User: A phenylalanine on a strand of the target sits amid the site this nanobody faces. The target is a phosphotyrosine protein phosphatase I domain-containing protein from Bacteroidota.

Target: MKLNSILVISRGKASLGRMFQGYLQYFNKGDIQITVASTDIRTIHPLALDVMFEDGIELNQNLTVDFNKNILKTFDYIYILGYVAPEIIESLNGIPFEQYEITDPLKSDSYLNTLERYHTAREEIKKICIDLAGSFNLVKS

Starting nanobody: EVQLVESGGGVVQPGGSLRLSCVASRIIFRLSSFAWYRQTPGNQRDWLATIQRGGNTYYADSVKGRFTVSRDNAKNTVYLQMNSLRPEDTALYYCRDNRFLYWGQGTLVTVSS

Computed backbone of the complex, before any changes:
Amino acid sequence: MKLNSILVISRGKASLGRMFQGYLQYFNKGDIQITVASTDIRTIHPLALDVMFEDGIELNQNLTVDFNKNILKTFDYIYILGYVAPEIIESLNGIPFEQYEITDPLKSDSYLNTLERYHTAREEIKKICIDLAGSFNLVKS
Amino acid sequence: EVQLVESGGGVVQPGGSLRLSCVASRIIFRLSSFAWYRQTPGNQRDWLATIQRGGNTYYADSVKGRFTVSRDNAKNTVYLQMNSLRPEDTALYYCRDNRFLYWGQGTLVTVSS
Repeated sequence: MKLNSILVISRGKASLGRMFQGYLQYFNKGDIQITVASTDIRTIHPLALDVMFEDGIELNQNLTVDFNKNILKTFDYIYILGYVAPEIIESLNGIPFEQYEITDPLKSDSYLNTLERYHTAREEIKKICIDLAGSFNLVKS
Repeated sequence: EVQLVESGGGVVQPGGSLRLSCVASRIIFRLSSFAWYRQTPGNQRDWLATIQRGGNTYYADSVKGRFTVSRDNAKNTVYLQMNSLRPEDTALYYCRDNRFLYWGQGTLVTVSS
């Protein structure tokens, strides 16, 4: 199966989705389009930018799009970060997807705790994306 | 190499039941989600049901309430329990993994009056 386009659906703020996109784009040898859609706020948290920069990945200011049922059918594969309602999942109508629960770094009221949580989220995302890069072998059959 | 093998198809009367199995080999089964599809001649494959790595299930409207997808991680097997079968359920049934996008060869289900 040949993948031309990937959608990353990010719950709430776009930070986790853009971090995921950053690692996928790093491994993207196949000219696959990778788009991030947010169910809420489209801006990136400064700490997400910081922890990704520490790992050599600069997140650009590309627009995160609003989630829209009509754009779902334009993608070959969908990654869902966090919880989305079951009716959204069923609206995918068989488009292949995977769902990952990634710890929400904004559950702490402390900067030090929040930074540590963004590092944890980064490491979770990085591990997933490394595995995906190996698993797909970035298929272009 | 990864393989998906469907089984359990056969001939059944309307109103009957069948349970399909999809055995996956050479894959870390617990890390993958799986989906069931069916295909009639001259048509594209239709999505029926998906089971996620964590066990959550989702269904197409056409089979909700009649079909149930489940998994047994110890046996590397995905199941599709099909109840209240109708002649329009006659098709070749495929499983697919969502991680590597492999397909099985399919198993034939015939529902005939």

How should I read the trials?

Advisor: The structures and binding effects here are model predictions, not experimental findings. Each trial mutates the template, meaning the best binder so far, and is compared with it. Numbering is sequential along each chain rather than by an antibody scheme, and that phenylalanine is F97.

User: The first trial makes Y to N at position 58, in CDR2, and F to H at position 100, in CDR3. The tyrosine rests against target P86, I89, E90 and F97, the phenylalanine against S135. What happens?

Advisor: Predicted binding is greatly reduced, and the binder cannot be placed reliably. Losing the tyrosine's broad surface may be responsible, but this pair cannot separate the mutations.

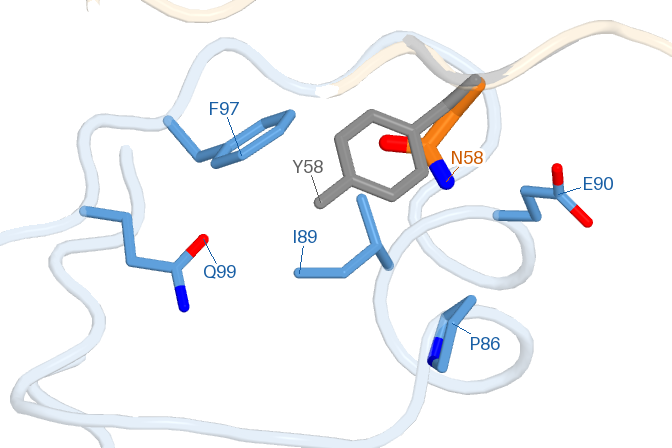
Y to N at position 58, overlaid on the template's pose near target P86, I89, E90 and F97, with the old side chain gray, the new orange and the target blue. The close-ups each come from a single predicted structure, whose polar contacts are dashed; a bond that most other predictions lack is treated as absent in the text.

User: What about R to S at position 30, in CDR1, with L to P at position 101, in CDR3? The arginine has no steady contact; the leucine touches target M1, Y77 and P96.

Advisor: The predicted loss is large, with no dependable pose. Proline could both remove packing and distort the loop, though its effect is not isolated.

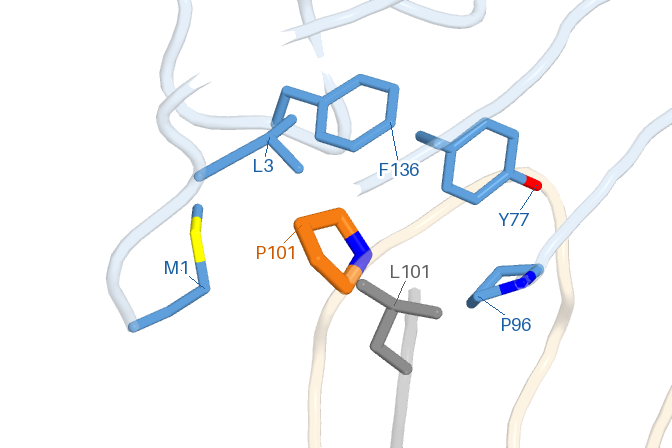
L to P at position 101, near target M1, Y77 and P96.

User: Next is Q to M at position 52, in CDR2, with F to H at position 100. The glutamine lies against target F97 and Q99, the phenylalanine against S135.

Advisor: Predicted binding is reduced. Both positions keep their partners, methionine adds target E98, and binder L101 reaches target L3. However, binder N98 loses its hydrogen bond to the target's F97 backbone, which may outweigh the extra packing.

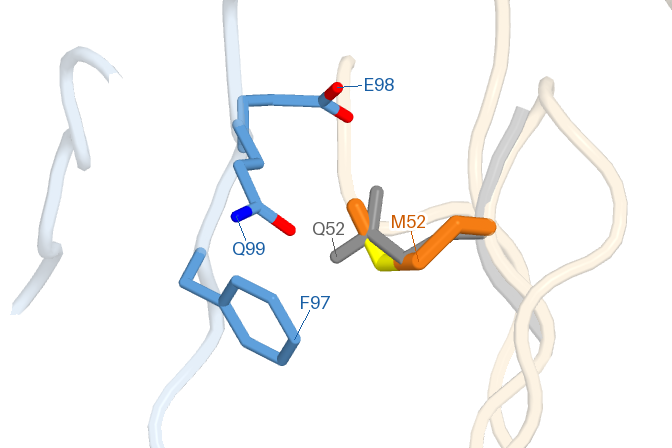
Q to M at position 52, beside target F97, E98 and Q99.

User: And Q to W at position 52, by target F97 and Q99, with R to N at position 99? That CDR3 arginine forms a salt bridge with target D131 and a hydrogen bond with S135.

Advisor: A large predicted loss follows, leaving the pose uncertain. Tryptophan may crowd the strand, and neutral asparagine cannot form the salt bridge.

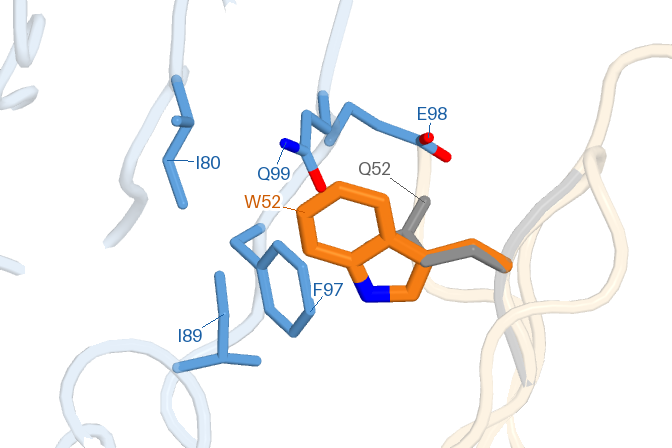
Q to W at position 52, overlaid on the template's pose near target F97, E98 and Q99.

User: What does Y to N at position 58 do alone, replacing the ring against target P86, I89, E90 and F97?

Advisor: Predicted binding is sharply reduced, with no reliable placement. This mutation suffices for a loss like the first trial's, probably because small, polar asparagine cannot cover that largely nonpolar patch.

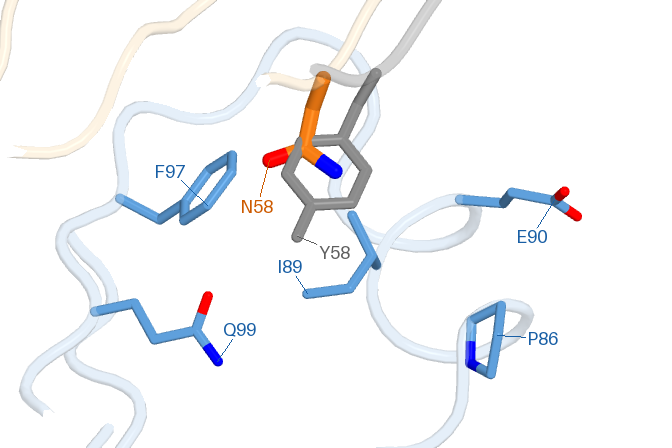
Y to N at position 58, near target P86, I89, E90 and F97.

User: Consider Y to L at position 59 with L to I at position 101. The CDR2 tyrosine's backbone hydrogen-bonds to target E90; the leucine meets target M1, Y77 and P96.

Advisor: The pair brings a large predicted loss. No trustworthy pose remains to explain it. Isoleucine branches nearer the backbone and might fit poorly, but either mutation could be responsible.

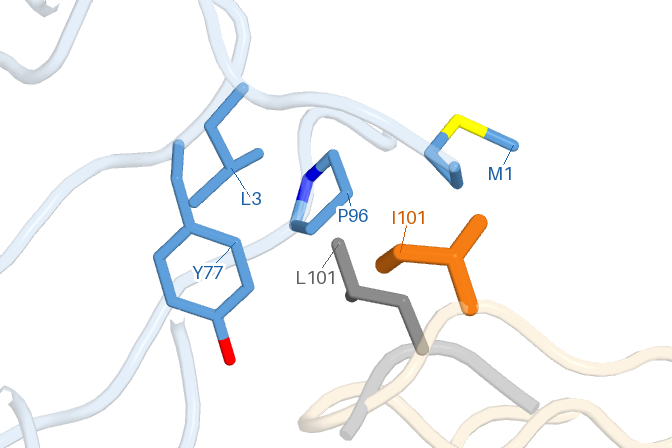
L to I at position 101, near target M1, Y77 and P96.

User: How about R to V at position 53 with L to M at position 101? The leucine has those same contacts. The CDR2 arginine pairs with target E98, hydrogen-bonds to the Q99 backbone and leans on Y100.

Advisor: Predicted binding is reduced. Valine only grazes target E98, while methionine keeps target Y77 and P96 but loses M1. The missing salt bridge and hydrogen bond are plausible contributors.

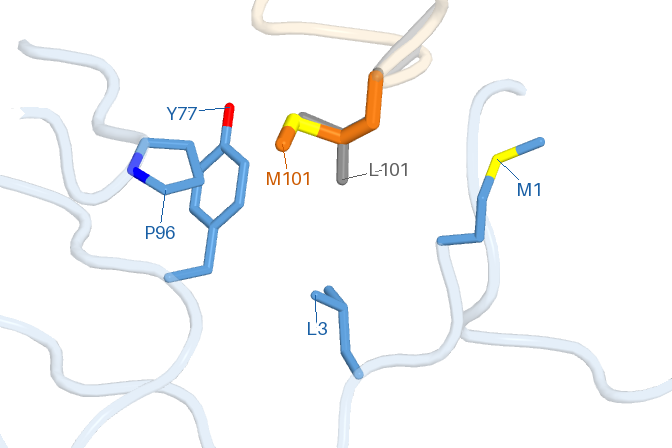
L to M at position 101, near target M1, Y77 and P96.

User: What of R to G at position 99 alone, where arginine engages target D131 and S135?

Advisor: There is a predicted loss. Glycine merely brushes target Y77, E98 and S135, suggesting that arginine's reach and charge matter.

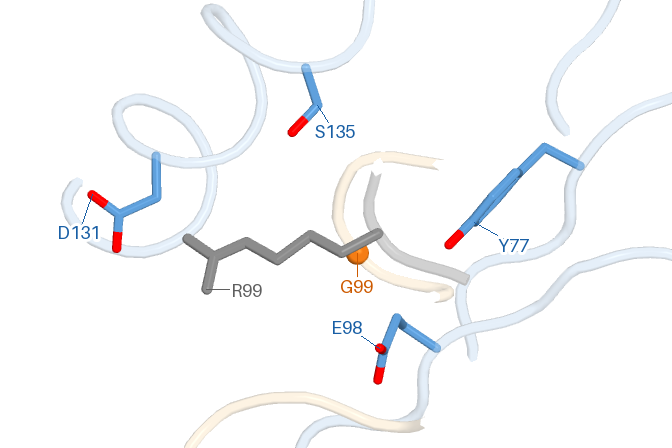
R to G at position 99, near target E98, D131 and S135.

User: Another trial combines N to R at position 98 with R to K at position 99. The CDR3 asparagine hydrogen-bonds to the target's F97 backbone and, through its own backbone, to target Y77. The arginine contacts target D131 and S135.

Advisor: Predicted binding is greatly reduced, and no convincing pose emerges. The new arginine may fit badly, or lysine, despite its charge, may not reproduce arginine's hydrogen bonding.

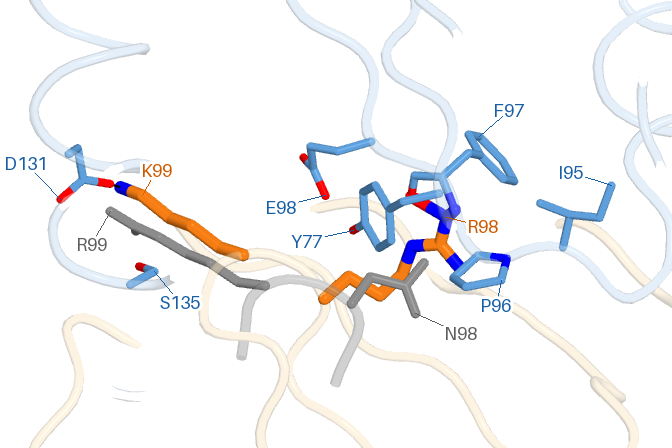
N to R at position 98 and R to K at position 99, near target Y77, F97, D131 and S135.

User: And L to N at position 31, in CDR1, where leucine only skims target E98?

Advisor: Predicted binding is improved, and this variant becomes the template. Asparagine also hardly meets target E98, while binder R99 gains packing against target L132. The effect may be indirect, since the local contacts do not explain it.

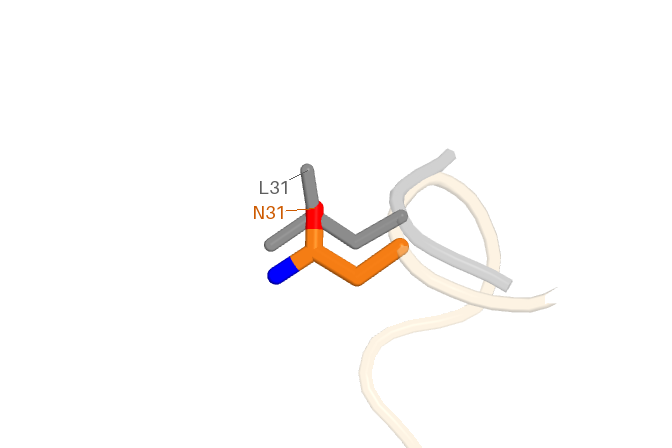
L to N at position 31, with no target residue close enough to draw.

User: Next come S to M at position 33, in CDR1, and N to Y at position 98. Serine hydrogen-bonds to target E98 through both backbone and side chain. Asparagine bonds to target Y77 and F97 and touches E98.

Advisor: Together they give a predicted gain, and both enter the template. Methionine lies against target F97. Tyrosine keeps the backbone bond to target Y77, bonds to the G94 backbone and covers P96 and F97. Binder R99 adds a salt bridge to target E98, although binder R53 loses target Q99 and Y100, and binder Y58 loses target F97. Burying more nonpolar surface probably compensates, but neither mutation can take sole credit.

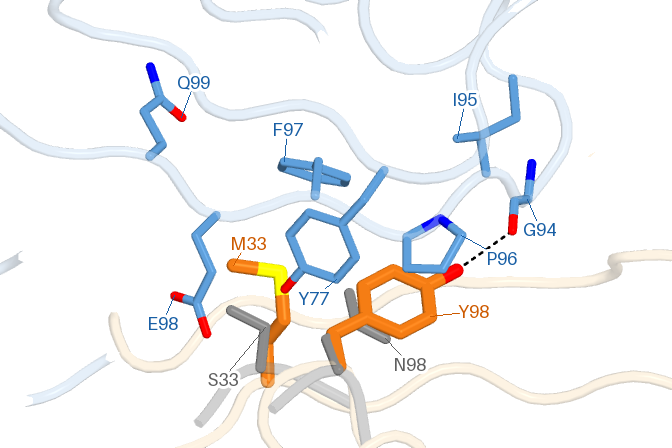
N to Y at position 98 and S to M at position 33, near target Y77, G94, P96, F97 and E98.

User: On this template, what about Y to N at position 58 with L to G at position 101? Tyrosine touches target P86, I89 and E90; leucine touches target Y77, P96 and F136.

Advisor: The predicted loss is large, with no reliable pose. Both mutations strip away packing surface, and the result fits the earlier sensitivity of position 58.

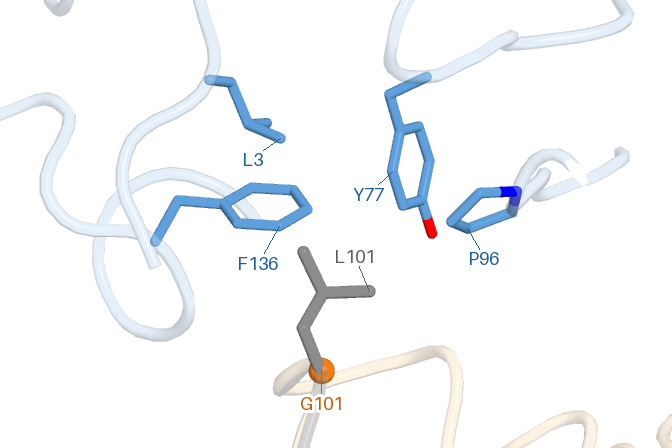
L to G at position 101, overlaid on the template's pose near target Y77, P96 and F136.

User: And Y to F at position 59 with R to Y at position 99? The old tyrosine now scarcely reaches target E90. Arginine bridges target E98 and D131 and rests on L132 and S135.

Advisor: Predicted binding is reduced. Binder F59 makes a backbone hydrogen bond to target E90, but binder Y99 retains only target S135. Losing the salt bridges is the likelier cause.

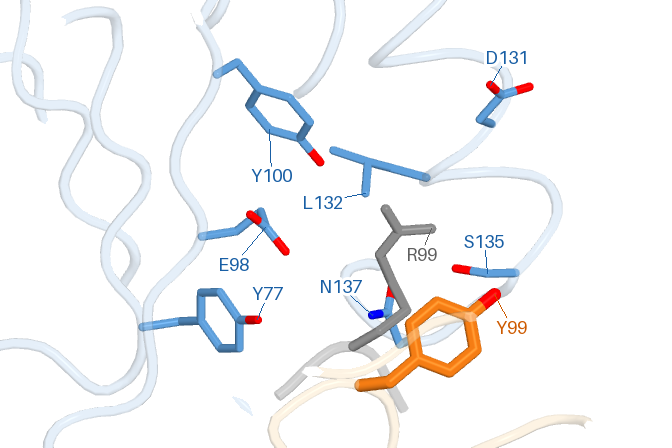
R to Y at position 99, near target E98, D131, L132 and S135.

User: What about R to H at position 99, starting from those same contacts, with F to Q at position 100, which lies against target S135?

Advisor: Predicted binding is strongly reduced. Histidine touches and hydrogen-bonds to target S135 but forms no salt bridge, and glutamine makes only glancing contact there. Target F97 regains binder Y58 and loses binder Y98. Histidine, shorter and mostly neutral, probably suits the acidic pair poorly, though glutamine may contribute.

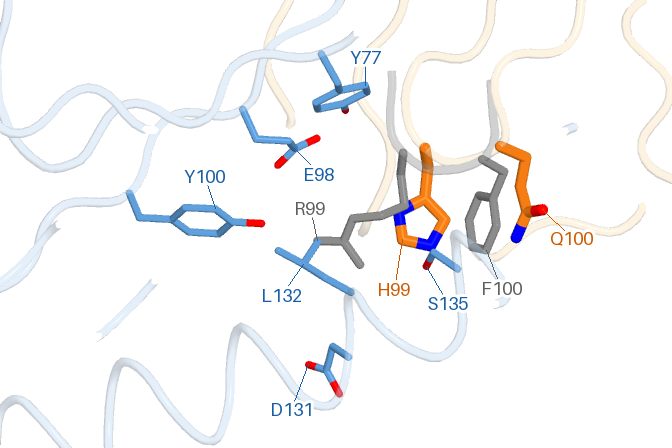
R to H at position 99 and F to Q at position 100, near target E98, D131 and S135.

User: How does R to I at position 96 fare? This CDR3 arginine only brushes target M1 and P96.

Advisor: It causes a large predicted loss and leaves the pose unresolved. Such faint contacts do not explain that; the arginine may support the loop's shape.

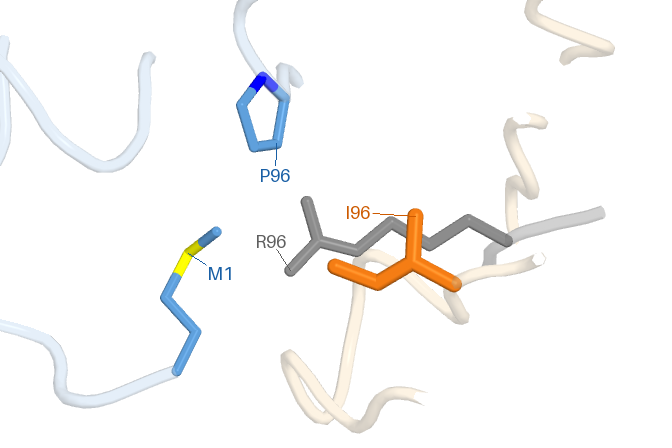
R to I at position 96, near target M1 and P96.

User: Which design is best overall?

Advisor: The one carrying L to N at position 31, S to M at position 33 and N to Y at position 98. Its predicted binding is greatly improved over the start, and its interface is modelled confidently.

Final nanobody: EVQLVESGGGVVQPGGSLRLSCVASRIIFRNSMFAWYRQTPGNQRDWLATIQRGGNTYYADSVKGRFTVSRDNAKNTVYLQMNSLRPEDTALYYCRDYRFLYWGQGTLVTVSS

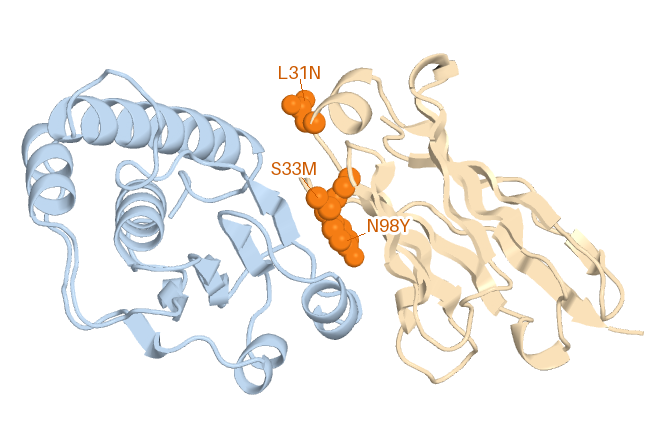
The final complex, with the target pale blue, the binder pale orange and the mutated side chains as orange spheres.

User: What does this target want from a binder?

Advisor: The predictions favor nonpolar packing flanked by positive charges. Binder Y58 supplies a broad ring for target P86, I89 and E90. Binder M33 and Y98, favored as a pair, cover target F97, while binder L101 meets target Y77, P96 and F136. Arginine at position 99 reaches target E98 and D131, and binder R53 and K64 pair with target E98 and E90 respectively. The binder's framework Y37 and W47, never varied, contact the target loop around G94.

The predictions also favor asparagine at position 31 and arginine at position 96, despite their faint contacts. They argue against a small polar residue at position 58 or removing arginine at position 99, and, on paired mutations alone, against disturbing binder Q52, R53, Y59, F100 or L101.